Designing an antibody against a GNAT acetyltransferase

The target is a GNAT family acetyltransferase from Bacillales, or possibly one domain of it. The binder is an antibody Fv, made of heavy and light variable domains.

Target sequence: MITINQVTDPQEIELLFEAYRAFYDQVPTEAARQFLHDRITQGESVALVMKDSGMPIGFVQLYPVFSSLQCQKAFILNDMYMTAAYRNKGLGEQLLQEVFRFAKAQGACYVTLETMPTNAPAKALYKKVGMVADMMQHYTKTL

Starting antibody: VH: QVQLQESGPGLVAPSQSLSITCTVSGFSLTKHIVNWVRQPPGKGLEWLGMISSQGTTYYNSALKSRLSISKDNSKSQVFLKMNSLHTDDTARYYCARVRRQSFDYWGQGTTLTVSS VL: DIVLTQSPASLSASVGETVTITCRASGNLIGELAWYQQKQGKSPQLLVYSVSDLADGVPSRFSGSGSGTQYSLKINSLQPEDFGSYYCQHEELGKFTFGGGTKLEIK

Predicted structure:
């Protein structure tokens, strides 16, 4: 039985969050654990967890932002992770559709995300669910 | 080209300490995780510990009190130190690089014999 | 900590046969599961990562599958170069663990 619910207790997704970070060659640290806790409990992020018969199998983390031109809420989909055994089964699409439903119910005008140009599977999924690649350039200054 | 190469003392007496060096090339220790794995003669693989790109370490719980892993990023070297050696520590010792929670490149390994 | 139990511990098979090696986890796995081949006297080599993805250069006669606590490596049409030892591996919370291994012997 597949369910998707908003996370209120960060412990629900700690293993998934660290698996997500490990996918990008990061290791568990107390700082990372505290980061997840603080984002959720302080209302700075919204996380959804996908479960199969109660077992967590994937999650997303959204960061609220605002569109000054539309004067509306929006979301950045910052983290998305599905355990390897559950990939390529349509579950990523299902999770993204729930993200869009949730964001719309919260009054958001869009959901945006970043992905590596070389991540063909992710790009195909985003296109399939109706997301459109934009041409904006990102500039970063390390402080 | 990614390479890892272990070097160590070969033969060590019981109760002494082991120091093995893993020299890497073709990648930066500031961007990758390196692990130590050993294999006693005729036996399976045993994970020993890891050091992250940022210097965080994790160890096999059964061996934690005797292990220390460190690195020198500028020399592209990772170090394994093991104290209070027993004959049971006789094994081939490997270093390996992590990618996506698996070991994509391995060294040739170096044999340690613990004997009087 | 997750414990991986491989079966069988050893297996005899003939060239051309299809064999399956299993890896059972002590709890449902979060993250990745990998398989390694080790030929006699050589370092282990990555065969499969992310449960089912073949590493570069690995022949398509190898396949990985599984979910939850049950994982398998299948070798179709066994070749002489496939004999050796096979290990599954998982990582969770910075700690890595290997299965006990399966020795695949000719005949």

The site centres on a helix bearing Leu15, Leu16, Glu18, Ala19, Ala22 and Phe23, followed by a loop with Asp25, Val27 and Pro28. Beside these lie the strand residues Met55, Pro56 and Tyr81 and the stretch from Thr83 to Arg87.

Antibody residues carry H: or L: for their chain and are numbered sequentially, not by an antibody scheme. Target residues have no prefix. Every structure and effect here comes from computer prediction, not from measurement. Each trial changes the best design so far, called the parent.

Trial 1 combines H:Ile33→Tyr, H:Tyr58→Phe and H:Arg100→Val. Given these substitutions, the antibody is predicted to bind far worse. In the parent, H:Ile33 in CDR-H1 rests against Asp25, and H:Tyr58 in CDR-H2 lies on Pro28 and hydrogen bonds to its backbone. H:Arg100 in CDR-H3 meets Phe23 and makes a backbone hydrogen bond with Asp25, though it sits near the like-charged Arg87. The variant has no reliable pose, so the loss cannot be traced to any one change.

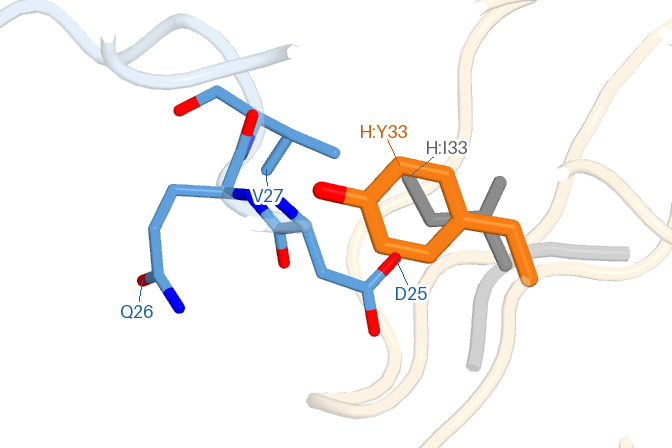
H:Ile33→Tyr near Asp25, Gln26 and Val27, with the old side chain in gray, the new one in orange and target residues in blue. Dashes in these pictures mark polar contacts in a single prediction; some don't hold up in repeat predictions, and the text doesn't count them.

Trial 2 takes H:Ile33→Tyr alone. On this prediction, it would make binding much weaker. The contact with Asp25 gives way to an uncertain pose, perhaps because a long aromatic ring cannot fit where the compact isoleucine meets the loop. This substitution could by itself account for the result of trial 1.

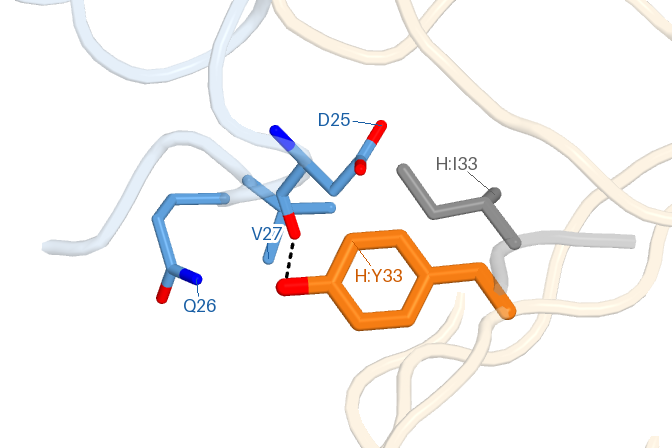
H:Ile33→Tyr with the target's Asp25, Gln26 and Val27.

Trial 3 makes L:Gly31→Arg in CDR-L1. Of the parent and this variant, the predicted better binder is the parent, by a wide margin. The glycine only grazes Ala19, Tyr81, Thr83 and Ala84, which might suggest space to fill. Yet with arginine the antibody finds no dependable placement, so that space may be narrow.

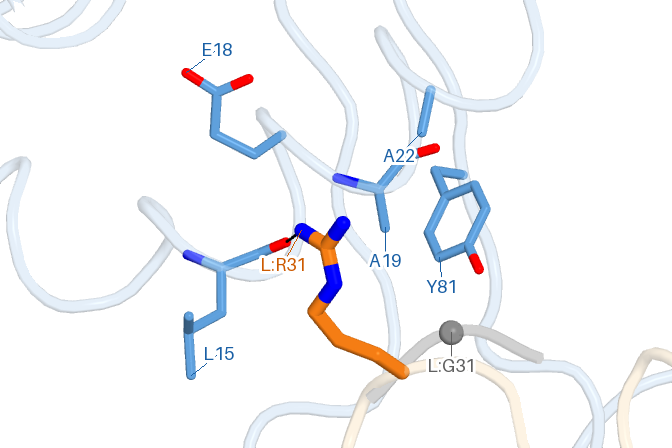
L:Gly31→Arg with Leu15, Glu18, Ala19, Ala22 and Tyr81.

Trial 4 puts the opposite charge there, with L:Gly31→Glu. In this variant, the modelled bond with the target is far weaker than in the parent. Again the light contacts of glycine are replaced by no trustworthy pose. Since both charges fare badly, the sign of the charge is unlikely to be the cause.

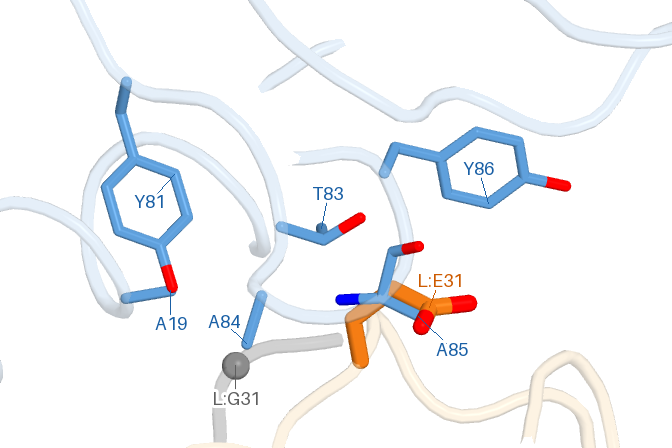
L:Gly31→Glu laid onto the parent's pose, with Ala19, Tyr81, Thr83, Ala84, Ala85 and Tyr86.

Trial 5 tests L:Gly31→Val, which is predicted to render the antibody much less potent at binding. Even a small, uncharged side chain leaves the complex unresolved. Glycine may let the loop approach the target closely, or allow a backbone shape that other residues resist.

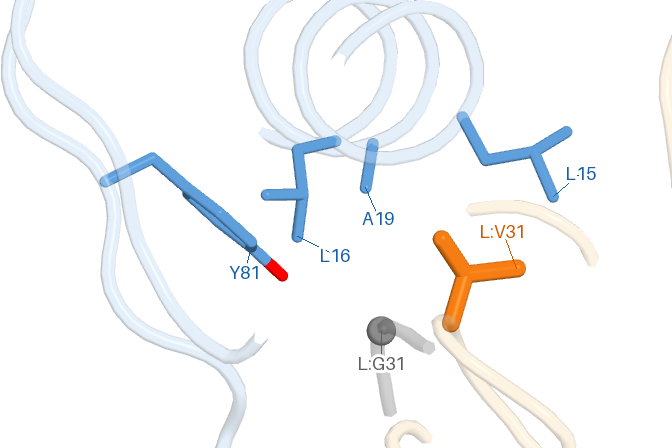
L:Gly31→Val with Leu15, Leu16, Ala19 and Tyr81.

Trial 6 makes L:Leu93→Phe in CDR-L3. With it, the antibody is predicted to bind worse. Leucine bridges the helix and the loop, touching Leu15, Glu18 and Pro28. Phenylalanine keeps Leu15, reaches Glu14 and Arg33 and makes a backbone hydrogen bond with Glu18, but leaves Pro28. Elsewhere, H:Ile33 loses its packing on Asp25, H:Thr56 on Val27 and H:Tyr58 on Pro28, while L:Glu91 comes close to the like-charged Glu18. The larger ring seems to shift the antibody, buying local contacts at the expense of the heavy chain's grip.

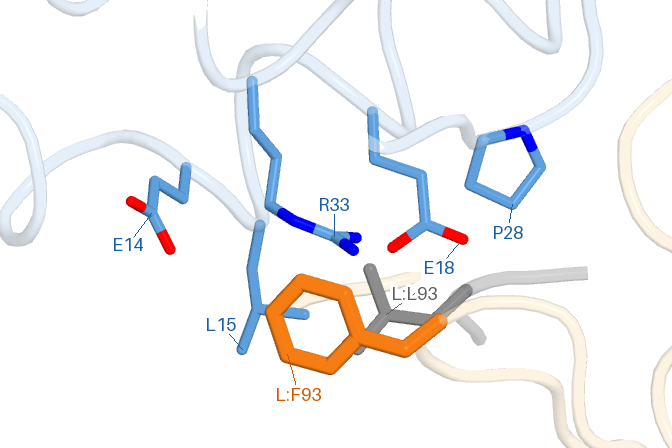
L:Leu93→Phe with Glu14, Leu15, Glu18, Pro28 and Arg33.

Trial 7 combines H:Tyr58→Lys, H:Arg100→Lys and L:Gly31→Ile. Together they would make predicted binding far weaker. No credible pose shows what becomes of the contacts with Pro28, Phe23 and Asp25. Losing the glycine is a likely contributor, given the earlier results there, and the two lysines cannot be judged separately.

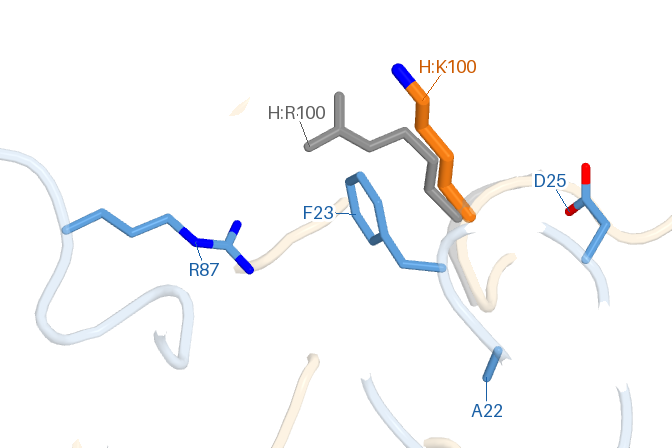
H:Arg100→Lys with Ala22, Phe23, Asp25 and Arg87.

Trial 8 makes L:Ile30→Trp in CDR-L1. Between the two designs, the parent is expected to be much the better binder. Isoleucine nestles against Leu15, Leu16 and Thr83, a largely nonpolar patch that suits a branched aliphatic side chain. Tryptophan is also hydrophobic but gives no settled pose, probably because it is too bulky.

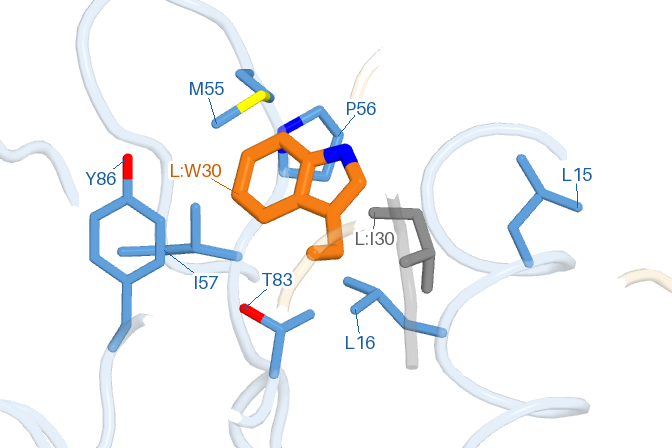
L:Ile30→Trp laid onto the parent's pose, with Leu15, Leu16, Met55, Pro56, Ile57, Thr83 and Tyr86.

Trial 9 removes a side chain with H:Tyr58→Gly. The variant's computed bond with the target is about as strong as the parent's. The packing and hydrogen bond with Pro28 both disappear, and L:Leu93 loses Pro28 too. These contacts apparently add little on balance, however convincing they look. With no gain, the parent keeps its tyrosine.

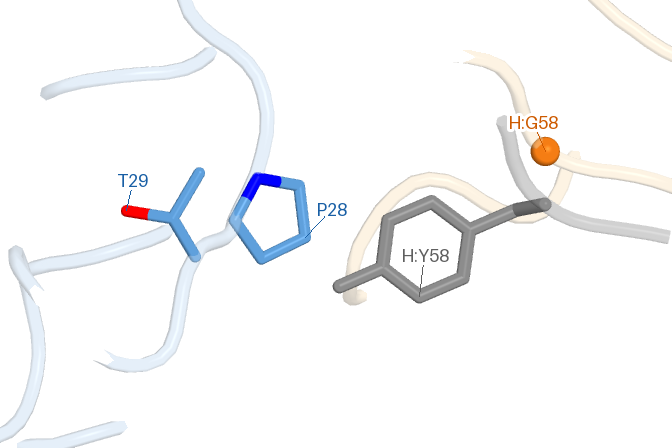
H:Tyr58→Gly with Pro28 and Thr29.

Trial 10 makes H:Ser52→Lys in CDR-H2, which renders the antibody far less potent at binding in the prediction. Serine sits against Val27, alongside H:Met50 and H:Thr56. With lysine the placement becomes uncertain, and a long, charged side chain is plausibly a poor match for this close, nonpolar contact.

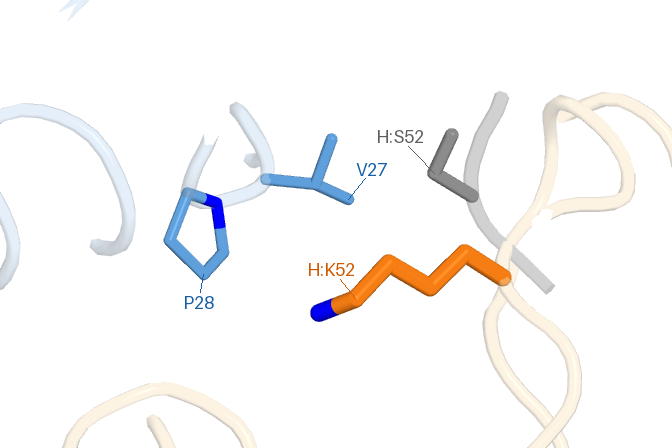
H:Ser52→Lys with Val27 and Pro28.

Trial 11 combines H:Tyr58→Ala, L:Glu32→Pro and L:Gly94→Leu. So changed, the antibody is expected to bind much worse. In the parent, L:Glu32 forms a salt bridge with Arg87 and L:Gly94 just brushes Pro28, whereas the variant has no reliable pose. Since H:Tyr58 can be lost at little cost, suspicion falls on the light chain. Proline could distort CDR-L1 and leucine could crowd CDR-L3, but neither is tested alone.

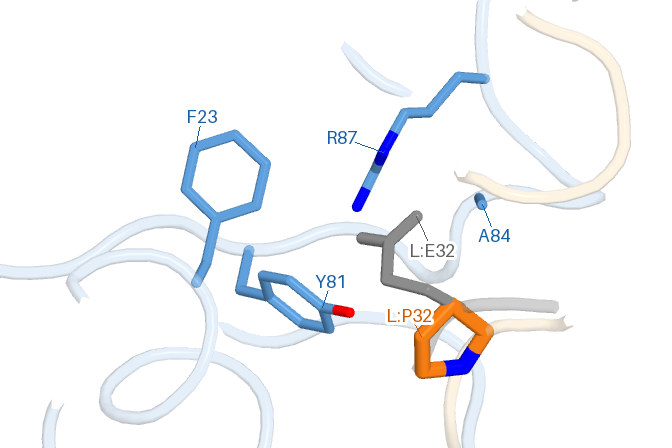
L:Glu32→Pro laid onto the parent's pose, with Phe23, Tyr81, Ala84 and Arg87.

Trial 12 combines H:Tyr58→Phe, H:Gln101→Met and L:Asn28→Tyr. On this prediction, they would make binding stronger. H:Phe58 gives up the hydrogen bond but lies against Val27 as well as Pro28. In CDR-H3, H:Met101 keeps the glutamine's contact with Ala22 and also reaches Asp25. In CDR-L1, L:Tyr28 meets Met55 as asparagine did, now with an aromatic ring. Each puts a more hydrophobic side chain against nonpolar surface, which may explain the gain, though none can take individual credit. All three are carried forward in the new parent.

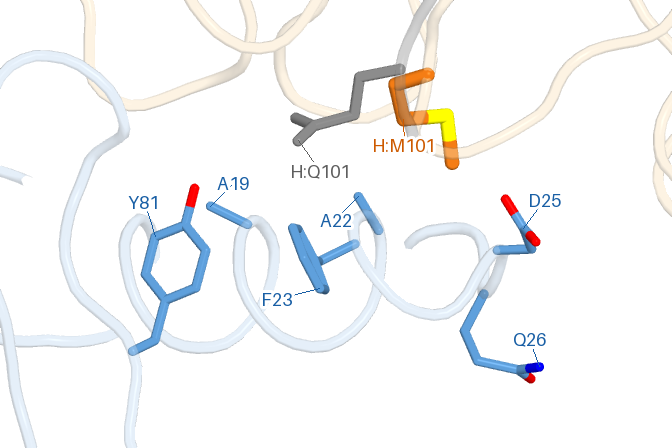
H:Gln101→Met with Ala19, Ala22, Phe23, Asp25, Gln26 and Tyr81.

Trial 13 makes L:Glu91→Tyr in CDR-L3. Of the parent and the variant, the better binder is predicted to be the variant. Glutamate hardly reaches Ala22, while tyrosine packs against it. An alanine leaves room on a helix face, and a flat ring can cover its methyl group. Removing a negative charge from the neighbourhood of Glu18 may also help. The tyrosine is kept.

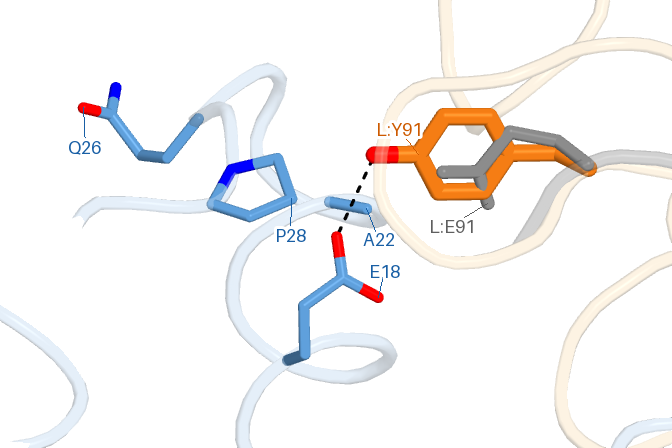
L:Glu91→Tyr with Glu18, Ala22, Gln26 and Pro28.

Trial 14 makes H:Ser102→Arg in CDR-H3. In this variant, the modelled bond with the target is stronger than in the parent. Neither serine nor arginine makes a lasting contact with the target. Elsewhere, H:Met50 picks up Val27, L:Glu92 picks up Leu15 and L:Ile30 gains a backbone hydrogen bond with Tyr81, while L:Glu32 loses its hydrogen bond to Tyr81. The effect appears indirect, perhaps through the way the loops sit, and the contacts do not reveal its cause. This variant becomes the parent.

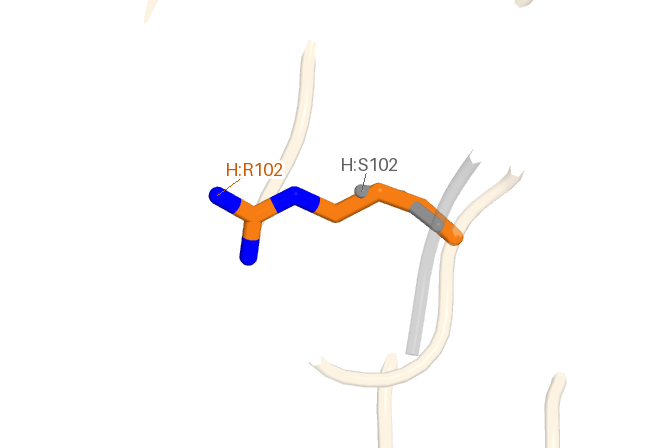
H:Ser102→Arg, with no target residue close enough to be drawn.

Trial 15 combines L:Tyr28→Leu, L:Gly31→Arg and, in CDR-L2, L:Ser50→Thr. These are predicted to render the antibody less potent at binding. L:Leu28 still meets Met55, and L:Thr50 drops the serine's faint contacts with Ala84 and Arg87. L:Arg31 this time finds a place against Ala19 and Ala22, where the parent's glycine only skims Tyr81. Backbone hydrogen bonds appear between H:Met101 and Asp25 and between L:Ile30 and Ala84, and L:Glu32 forms a salt bridge with Arg87. However, L:Ile30 loses Leu16 and L:Glu92 loses Leu15. Making room for arginine may pull the light chain off the leucines, though the three substitutions cannot be disentangled. The parent stays.

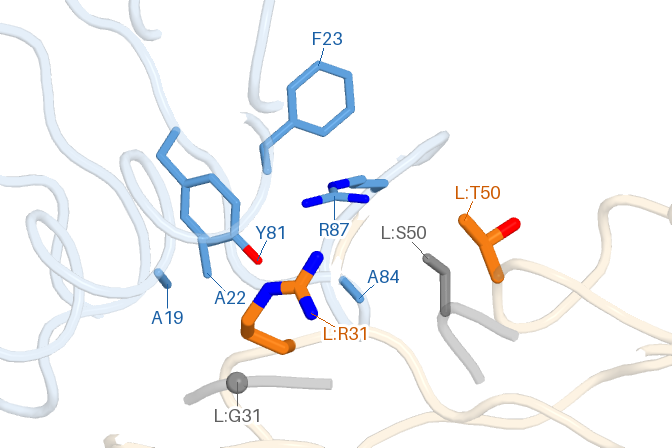
L:Gly31→Arg and L:Ser50→Thr with Ala19, Ala22, Phe23, Tyr81, Ala84 and Arg87.

Trial 16 makes L:Tyr91→Ile. Given this substitution, the antibody is predicted to bind far worse. Tyrosine covers Ala22, but the shorter isoleucine makes no stable contact with the target. L:Glu92 also loses Leu15, and a regained salt bridge between L:Glu32 and Arg87 does not compensate. Taken with the earlier glutamate, this suggests that the position needs the reach and flat face of a ring, and that hydrophobicity alone is not enough.

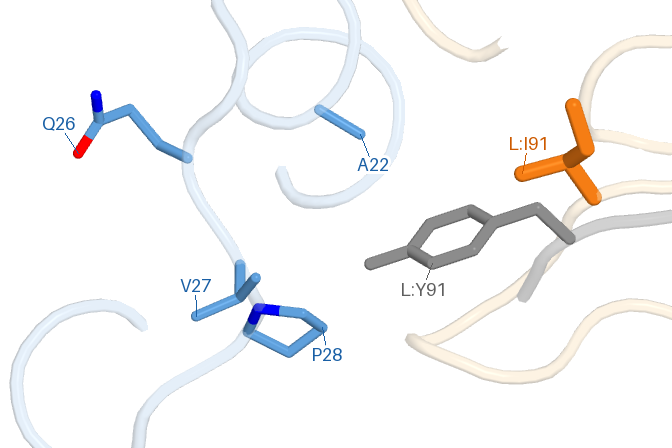
L:Tyr91→Ile with Ala22, Gln26, Val27 and Pro28.

The best design overall is the one from trial 14, carrying H:Tyr58→Phe, H:Gln101→Met, H:Ser102→Arg, L:Asn28→Tyr and L:Glu91→Tyr. It is predicted to bind far better than the starting antibody, with a confidently modelled interface.

Final antibody: VH: QVQLQESGPGLVAPSQSLSITCTVSGFSLTKHIVNWVRQPPGKGLEWLGMISSQGTTFYNSALKSRLSISKDNSKSQVFLKMNSLHTDDTARYYCARVRRMRFDYWGQGTTLTVSS VL: DIVLTQSPASLSASVGETVTITCRASGYLIGELAWYQQKQGKSPQLLVYSVSDLADGVPSRFSGSGSGTQYSLKINSLQPEDFGSYYCQHYELGKFTFGGGTKLEIK

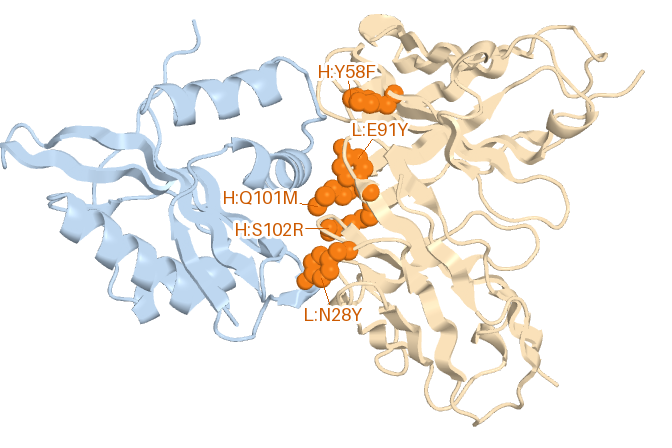
The whole final complex, with the target in pale blue, the antibody in pale orange and side chains that differ from the start as orange spheres.

For this target, the predictions favor close, mostly nonpolar cover of the helix and the loop after it. Around Leu15 and Leu16, they prefer the aliphatic L:Ile30 and L:Leu93 to larger rings, with L:Glu92 packing alongside. Over Ala22 they favor an aromatic ring, L:Tyr91, with H:Met101 next to it. On the loop, the modest side chains of H:Ile33, H:Met50, H:Ser52 and H:Thr56 gather around Val27, while H:Arg100 holds Phe23 and Asp25. H:Phe58, H:Met101 and L:Tyr28 are supported only as a group, and H:Arg102 seems to help from outside the interface.

The predictions argue against replacing L:Gly31, against extra bulk at L:Ile30, L:Leu93, H:Ile33 or H:Ser52, and against trading the ring of L:Tyr91 for a short aliphatic side chain. The best design does without the hydrogen bond to Pro28 and the salt bridge to Arg87, so the predictions favor preserving the fit against Leu15, Leu16, Ala22 and Val27 over pursuing those polar contacts.